Client: The target is a putative sensor of blue light using FAD, from Sphingomonas sp. EC-HK361.

Target sequence: MLCSTMYLSHSRLTLPADAAQVSAIHHLSVARNRDLNLTGLLVVTPRNFAQYLEGEGDAVSAVMTSICRDLRHERVVIVPPPQISYRRFPTWRLTWLGPDRALTDTLQPIFDDIETTAPEDRATTLLHTIEALSSDRVY

Starting minibinder: MEVLEADDKVIAVLEGDKVVFYDKNGKVLKTVSVEDVEEGSAFILKDSEDYHFDAYVYKEDGKVKVMIFPDN

Co-folded model of the target and the binder:
Amino acid sequence: MLCSTMYLSHSRLTLPADAAQVSAIHHLSVARNRDLNLTGLLVVTPRNFAQYLEGEGDAVSAVMTSICRDLRHERVVIVPPPQISYRRFPTWRLTWLGPDRALTDTLQPIFDDIETTAPEDRATTLLHTIEALSSDRVY
Amino acid sequence: MEVLEADDKVIAVLEGDKVVFYDKNGKVLKTVSVEDVEEGSAFILKDSEDYHFDAYVYKEDGKVKVMIFPDN
Repeated sequence: MLCSTMYLSHSRLTLPADAAQVSAIHHLSVARNRDLNLTGLLVVTPRNFAQYLEGEGDAVSAVMTSICRDLRHERVVIVPPPQISYRRFPTWRLTWLGPDRALTDTLQPIFDDIETTAPEDRATTLLHTIEALSSDRVY
Repeated sequence: MEVLEADDKVIAVLEGDKVVFYDKNGKVLKTVSVEDVEEGSAFILKDSEDYHFDAYVYKEDGKVKVMIFPDN
């Protein structure tokens, strides 16, 4: 059964100084997602990670458990996306977005709002914003 | 002319005030002005064979740097 998850967290990394650590996370996550037939998107801003993952439910759950244990971020909040019947990112093992100023300016207010209110009320807004940003950045 | 990052399919080169991404055949995939990357610039590249790459261009200590992430 096709499932998805999304989370927002506080990054413990400092960019650009820790860019090599983000590269390592991305490299390992692409390999993991290939092995588990997952697809998704990772967002990095100066203050936050956010990630959307989709695929087989047991695989999504196992990866989310591993993400929650990762020490490179904290205060992980599930932002439950709408149910899906088909993949949103079928060709991407884990697309990386950010940080850049335009992306951060667009996303940071949404992230701050989620941190101060109920995250389920913001899930559709966050996901649609991430989808639009990723689509506008393909070259 | 300085190579900032490379893998087997994509190379990023600093050419004056621009970072230029080339595929393995020398086709320009994307050009980014150095002044536009003050806080970073992230985007998605596709080469002629539909290989997907995530790219991040940023400044560290006044130097332009590039990361390329294969994503297939």

Consultant: Every structure and binding outcome here is a computational prediction, not a measurement.

Client: Round one makes binder mutations F43->Y, K59->M, M67->L and D71->K. The start has no reliable pose to read contacts from. Is binding up, down or flat?

Consultant: Down, as predicted. The variant has no reliable pose either, so contacts cannot explain why. The start remains the current lead.

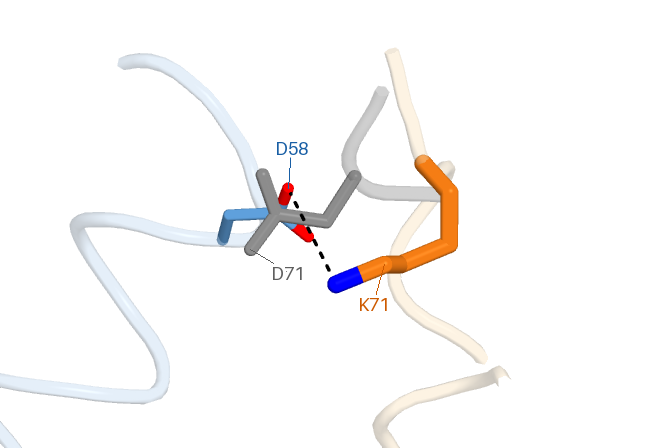
D71->K near target D58, with the old binder laid onto the new pose; old side chains are gray, new ones orange and target residues blue. In every panel, a dashed line is a polar contact in that particular model; the text goes by what most predictions agree on, which may be fewer bonds.

Client: Would S41->Y, Y56->F and F69->H, again without known contacts, hurt the binder's grip?

Consultant: No, they greatly improve predicted binding, and this becomes the current lead. A pose emerges with binder Y41 against target D100 and R137, F56 against target A19, S23, W96 and P99, and H69 hydrogen-bonding to target H27. Phenylalanine plausibly suits that largely nonpolar patch, but no mutation earns the credit alone.

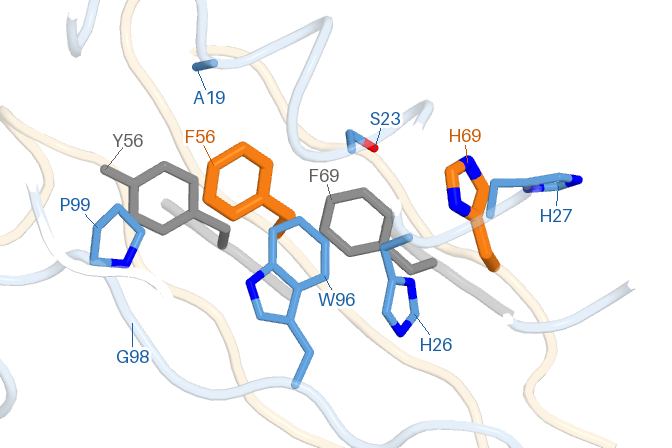
Y56->F and F69->H, with target residues including S23, H27, W96 and P99.

Client: Next come H52->P, F56->Y, H69->F and D71->L. Besides those contacts at 56 and 69, binder H52 touches target T91 and W92, and D71 hydrogen-bonds to the target backbone at R93 and L94. Worth keeping?

Consultant: No, predicted binding declines sharply, leaving no dependable pose. Losing polar partners, or putting proline in a strand, could be responsible.

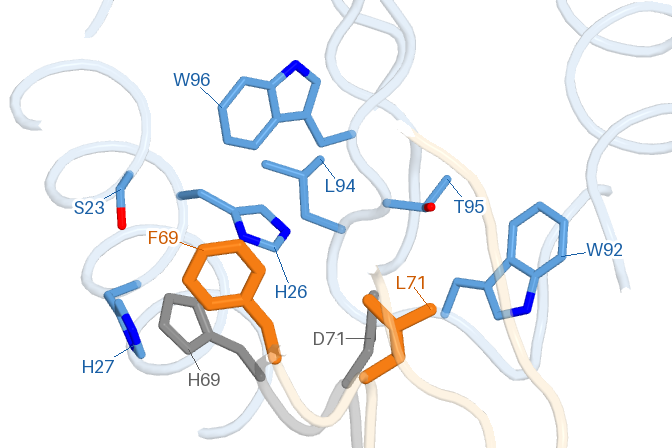
D71->L and H69->F, with target H27, W92 and L94 among the residues drawn.

Client: Binder A42 rests on target W96 and pairs its backbone with G98. Suppose A42->L were present. Would the binder be poorer?

Consultant: Yes, far poorer in the prediction, with no settled pose. Leucine probably needs more room than the closely paired backbones allow.

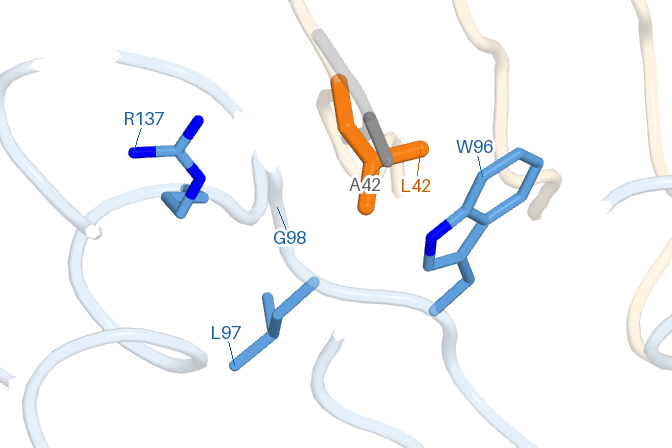
A42->L beside target W96, L97, G98 and R137.

Client: Binder K30 packs against target Y139 and hydrogen-bonds to it. Would K30->Q lose grip?

Consultant: Yes, the modelled grip loosens. Q30 keeps both interactions, and a few contacts even appear elsewhere, so the contacts don't explain the decline.

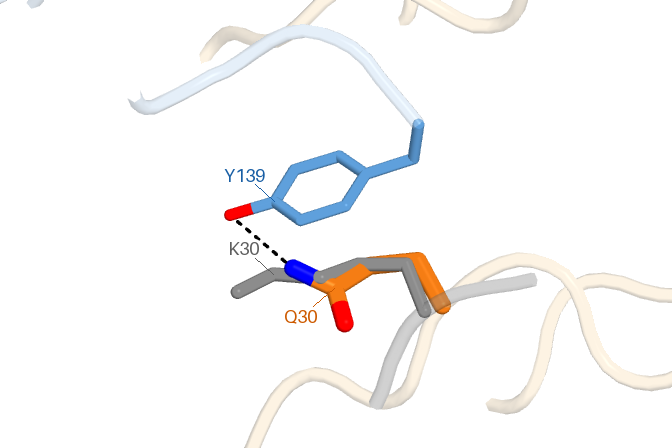
K30->Q beside target Y139.

Client: Take K30->M, F56->W and N72->D. Binder K30 meets target Y139, F56 fills the patch by target W96, and N72's backbone bonds to target R34. True or false: this binds less tightly than the current lead.

Consultant: True, much less tightly by prediction, and the pose becomes uncertain. Tryptophan may overfill the patch, though the other mutations could matter too.

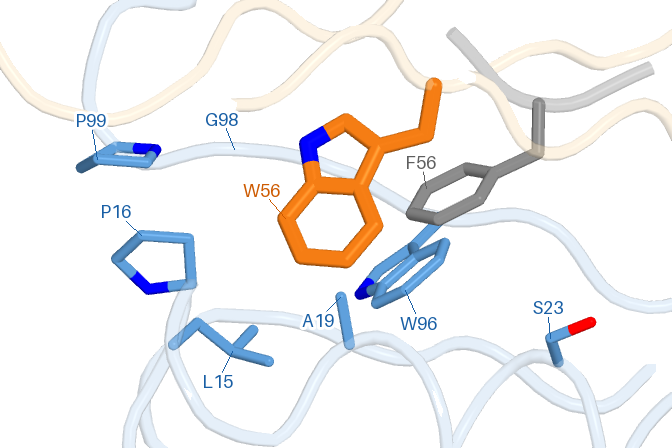
F56->W among target residues including A19, S23, W96 and P99.

Client: Binder L29 grazes target Y139, D36 grazes target D100, and D71 bonds to the target backbone. Up, down or flat after L29->F, D36->E and D71->Y?

Consultant: Far down, the prediction says, with no trustworthy pose. Tyrosine may be unable to reproduce aspartate's short-range hydrogen bonds.

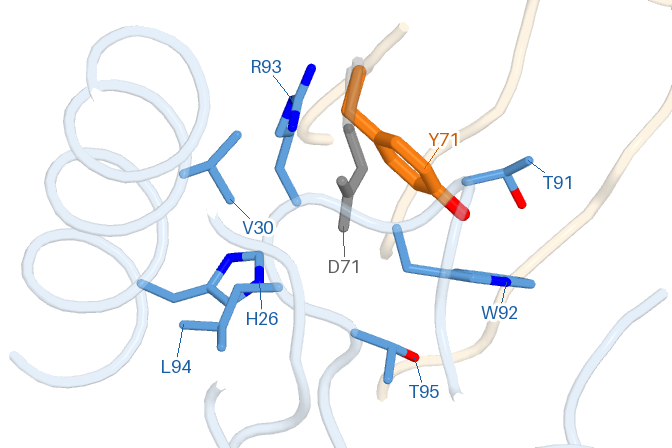
D71->Y laid onto the earlier pose, near target W92, R93 and L94.

Client: Would K30->V, A42->M and I44->N hurt? Binder K30 touches target Y139 and A42 touches W96, while I44 packs on target W92 and V138 and pairs its backbone with R137 and Y139.

Consultant: Yes, predicted binding weakens greatly. The binder sits differently, with M42 on target H27 and L28, while V30 and N44 make no lasting contact. Bulk at 42 and polarity at 44 may disrupt the original fit.

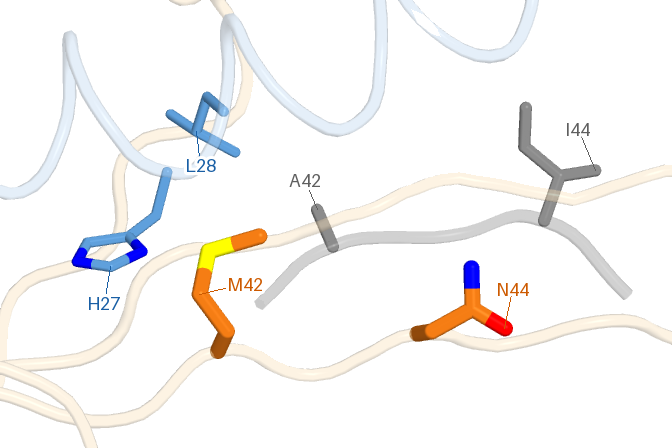
A42->M and I44->N with target H27 and L28, the old binder laid onto the new pose.

Client: Binder D71 also packs against target W92 and R93. Is D71->N worth keeping?

Consultant: Not especially; computed binding barely changes, so the current lead stays. N71 loses that packing but still bonds to the target backbone at R93 and L94, suggesting the negative charge is dispensable.

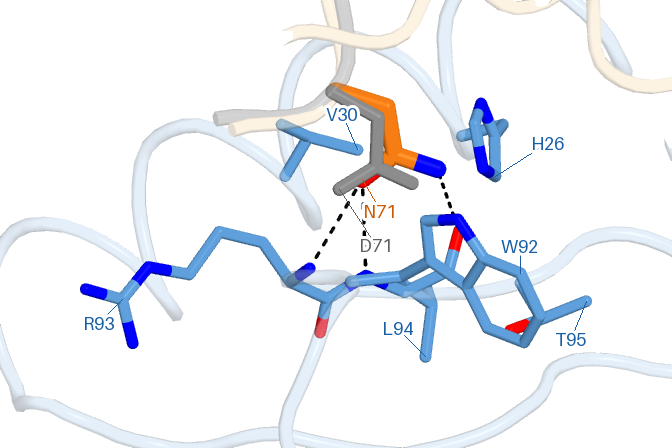
D71->N with target W92, R93, L94 and their neighbors.

Client: Suppose I44->L were present, where the binder lies against target W92 and V138. A poorer binder?

Consultant: No, a better one as modelled, and it becomes the current lead. L44 keeps the packing and backbone bonds and adds target T95. Moving the branch farther along the side chain probably improves the fit.

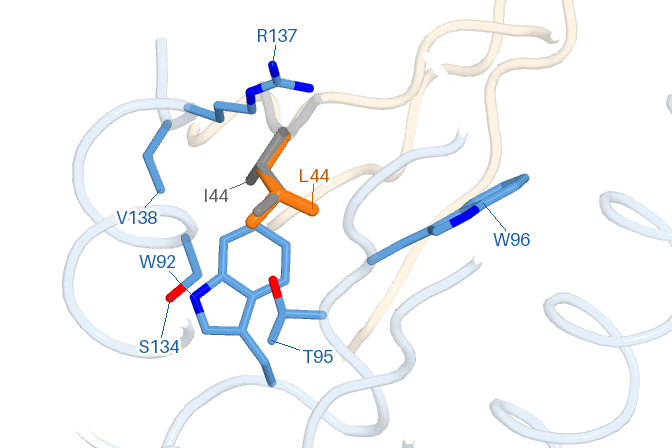
I44->L with target residues including W92, T95 and V138.

Client: Would Y41->F, E49->Q, F56->Y and D71->E lose grip? Binder Y41 meets target D100 and R137, E49 brushes T91, F56 covers W96, and D71 bonds to R93 and L94.

Consultant: Yes, the predicted grip loosens greatly, and no clear pose remains. A hydroxyl at 56 or extra length at 71 may fit badly, but neither is tested alone.

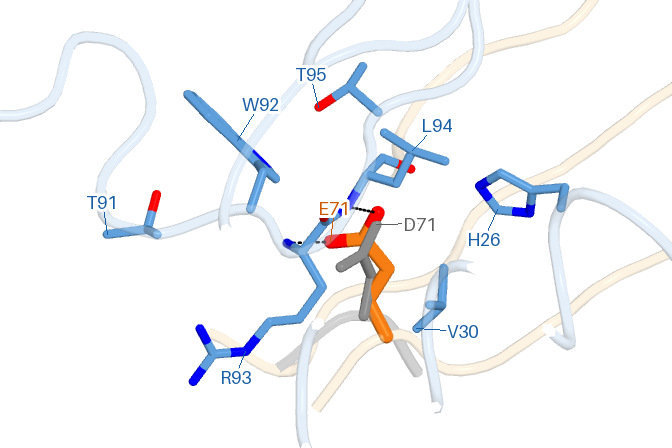
D71->E near target V30, W92, R93 and L94.

Client: True or false: K30->V alone, replacing the binder lysine bonded to target Y139, binds less tightly than the current lead.

Consultant: True, far less tightly in the model, without a dependable pose. Losing the hydrogen bond may contribute in this setting, though glutamine kept it and still fell behind.

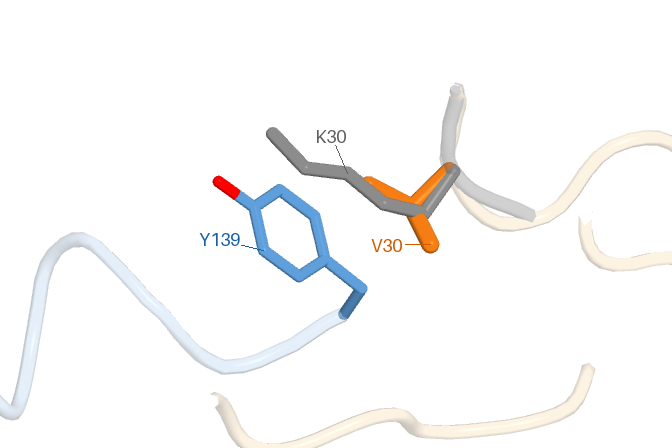
K30->V laid onto the earlier pose beside target Y139.

Client: Binder E38 skims target P16, H52 bonds to target T91's backbone and packs on W92, and N72's backbone bonds to target R34 and R93. Up, down or flat with E38->I, H52->Y and N72->I?

Consultant: Predicted binding is far down, and the pose is unresolved. Making three polar positions more hydrophobic may suit these surroundings poorly.

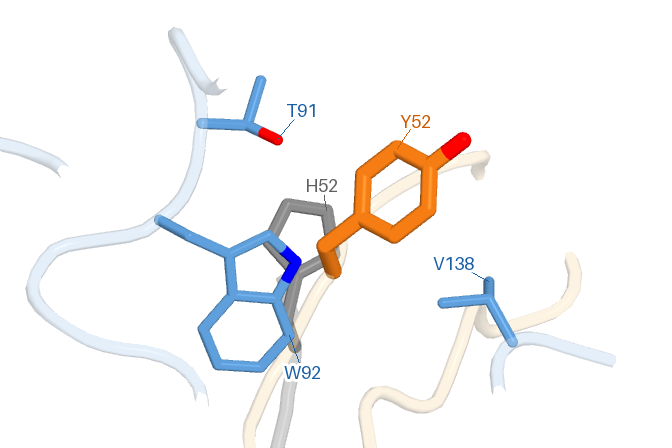
H52->Y beside target T91, W92 and V138.

Client: Would F21->I, K30->V, H52->R and D71->N hurt? Binder F21 has no lasting target contact, while K30 bonds to target Y139, H52 to T91, and D71 to R93 and L94.

Consultant: No, predicted binding improves greatly, making this the current lead. Binder I21 still makes no steady contact, and V30 only packs on target Y139. R52 keeps histidine's contacts, while N71 keeps its bonds and adds a backbone-to-backbone one with target R93. Binder D54 gains target W96, M67 loses it, and L44 loses target V138 and its bond to R137.

Alone, K30->V was harmful and D71->N neutral, so the gain presumably involves R52, I21 or the combination. The Y139 hydrogen bond is evidently not always needed.

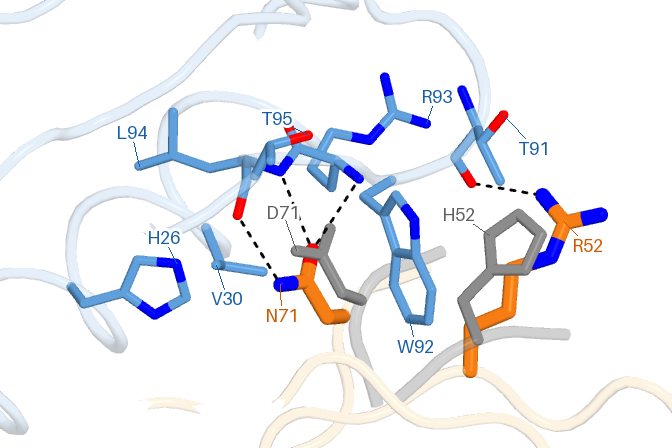
D71->N and H52->R with target residues including T91, W92, R93 and L94.

Client: Are V30->I, Y41->W and H69->Y worth keeping? Binder V30 rests on target Y139, Y41 on D100 and R137, and H69 on H27.

Consultant: No, computed binding declines steeply and the pose changes. Binder W41 moves against target residues including L15, P46 and W96, Y69 meets target A19, A20 and S23, and I30 loses steady contact. The larger side chains may not fit the earlier arrangement.

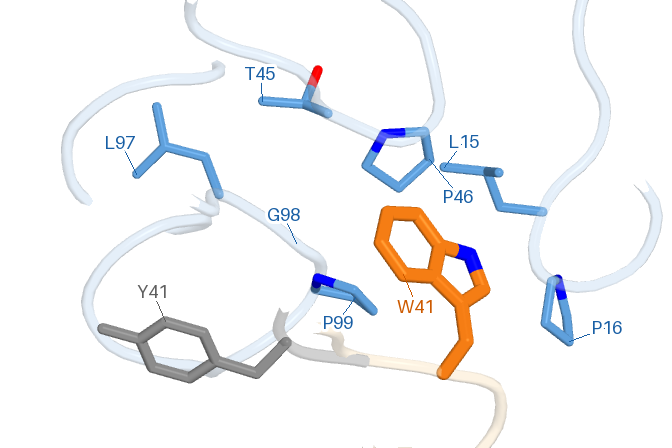
Y41->W near target L15, P46 and P99, with the old binder laid onto the new pose.

Client: Suppose L44->M, F53->L and F56->T were present. Binder L44 packs on target W92 and T95, F53 brushes W92, and F56 covers the W96 patch. A poorer binder?

Consultant: Yes, predicted to be much poorer, with no reliable pose. Threonine may leave much of that patch uncovered, though its effect isn't isolated.

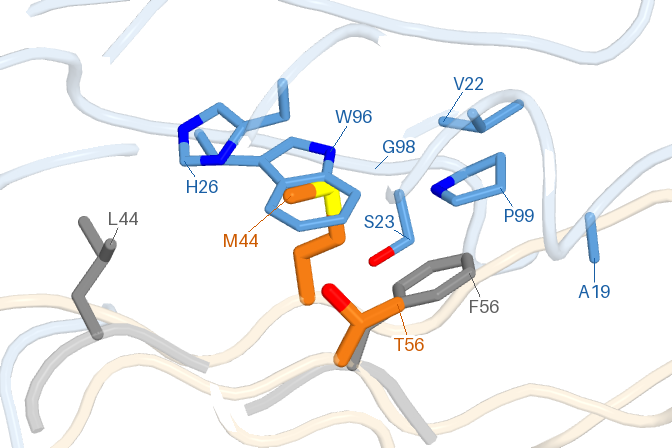
L44->M and F56->T laid onto the earlier pose, near target A19, S23, W96 and P99.

Client: Would L29->V, F43->K and P70->K lose grip? Binder L29 grazes target Y139, F43 packs against it, and P70 lightly touches target V30 and R34.

Consultant: Yes, the expected grip loosens greatly, and the pose is uncertain. Lost aromatic packing, or a lysine near target R34, could contribute.

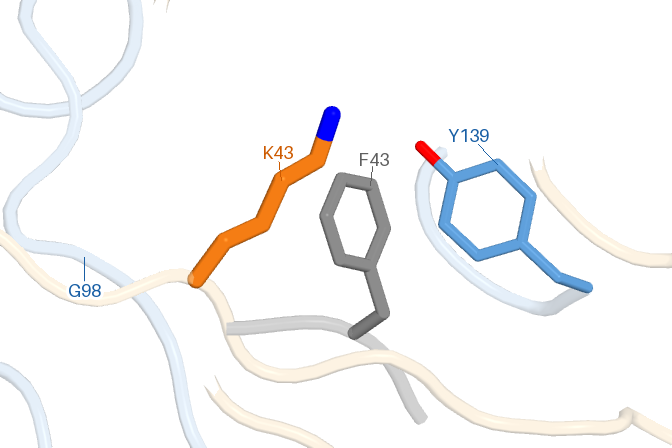
F43->K laid onto the earlier pose near target G98 and Y139.

Client: Which design is best overall?

Consultant: The one from round fourteen, with a confident modelled interface and far better predicted binding than the start. It carries F21->I, K30->V, S41->Y, I44->L, H52->R, Y56->F, F69->H and D71->N.

Final sequence: MEVLEADDKVIAVLEGDKVVIYDKNGKVLVTVSVEDVEEGYAFLLKDSEDYRFDAFVYKEDGKVKVMIHPNN

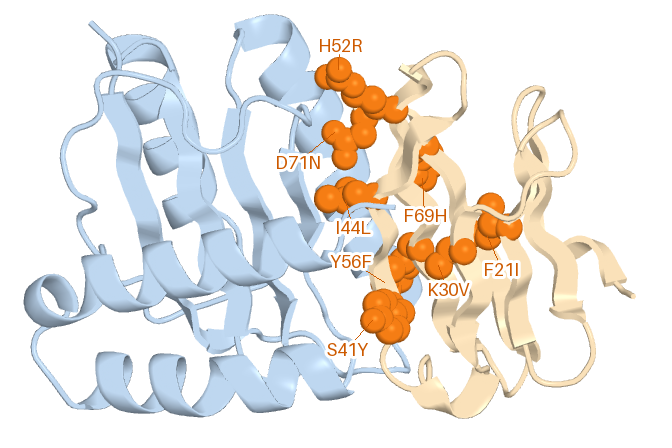
The final complex, with the target pale blue, the binder pale orange and side chains that differ from the start as orange spheres.

Client: What does this target want from a binder?

Consultant: The predictions favor backbone pairing supported by closely fitting side chains. Binder G40 and a small A42 pair with target D100 and G98, with binder Y41 lying on target D100 and R137. Leucine at 44 suits target W92 and T95, and phenylalanine at 56 covers target A19, S23, W96 and P99. Hydrophobic binder residues V30, F43 and L45 surround target Y139, although valine is favored only alongside its companion mutations.

At the polar sites, they favor arginine or histidine at binder 52 for target T91's backbone, histidine at 69 against target H27, and a short asparagine or aspartate at 71 for the target backbone at R93 and L94. Binder N72 bonds to target R34.

They disfavor bulk at 42, most clearly, and changing K30 alone to glutamine or valine. On weaker evidence from grouped mutations, avoid replacing Y41, F56 or H69, making 44 polar, or putting long or hydrophobic side chains at 71.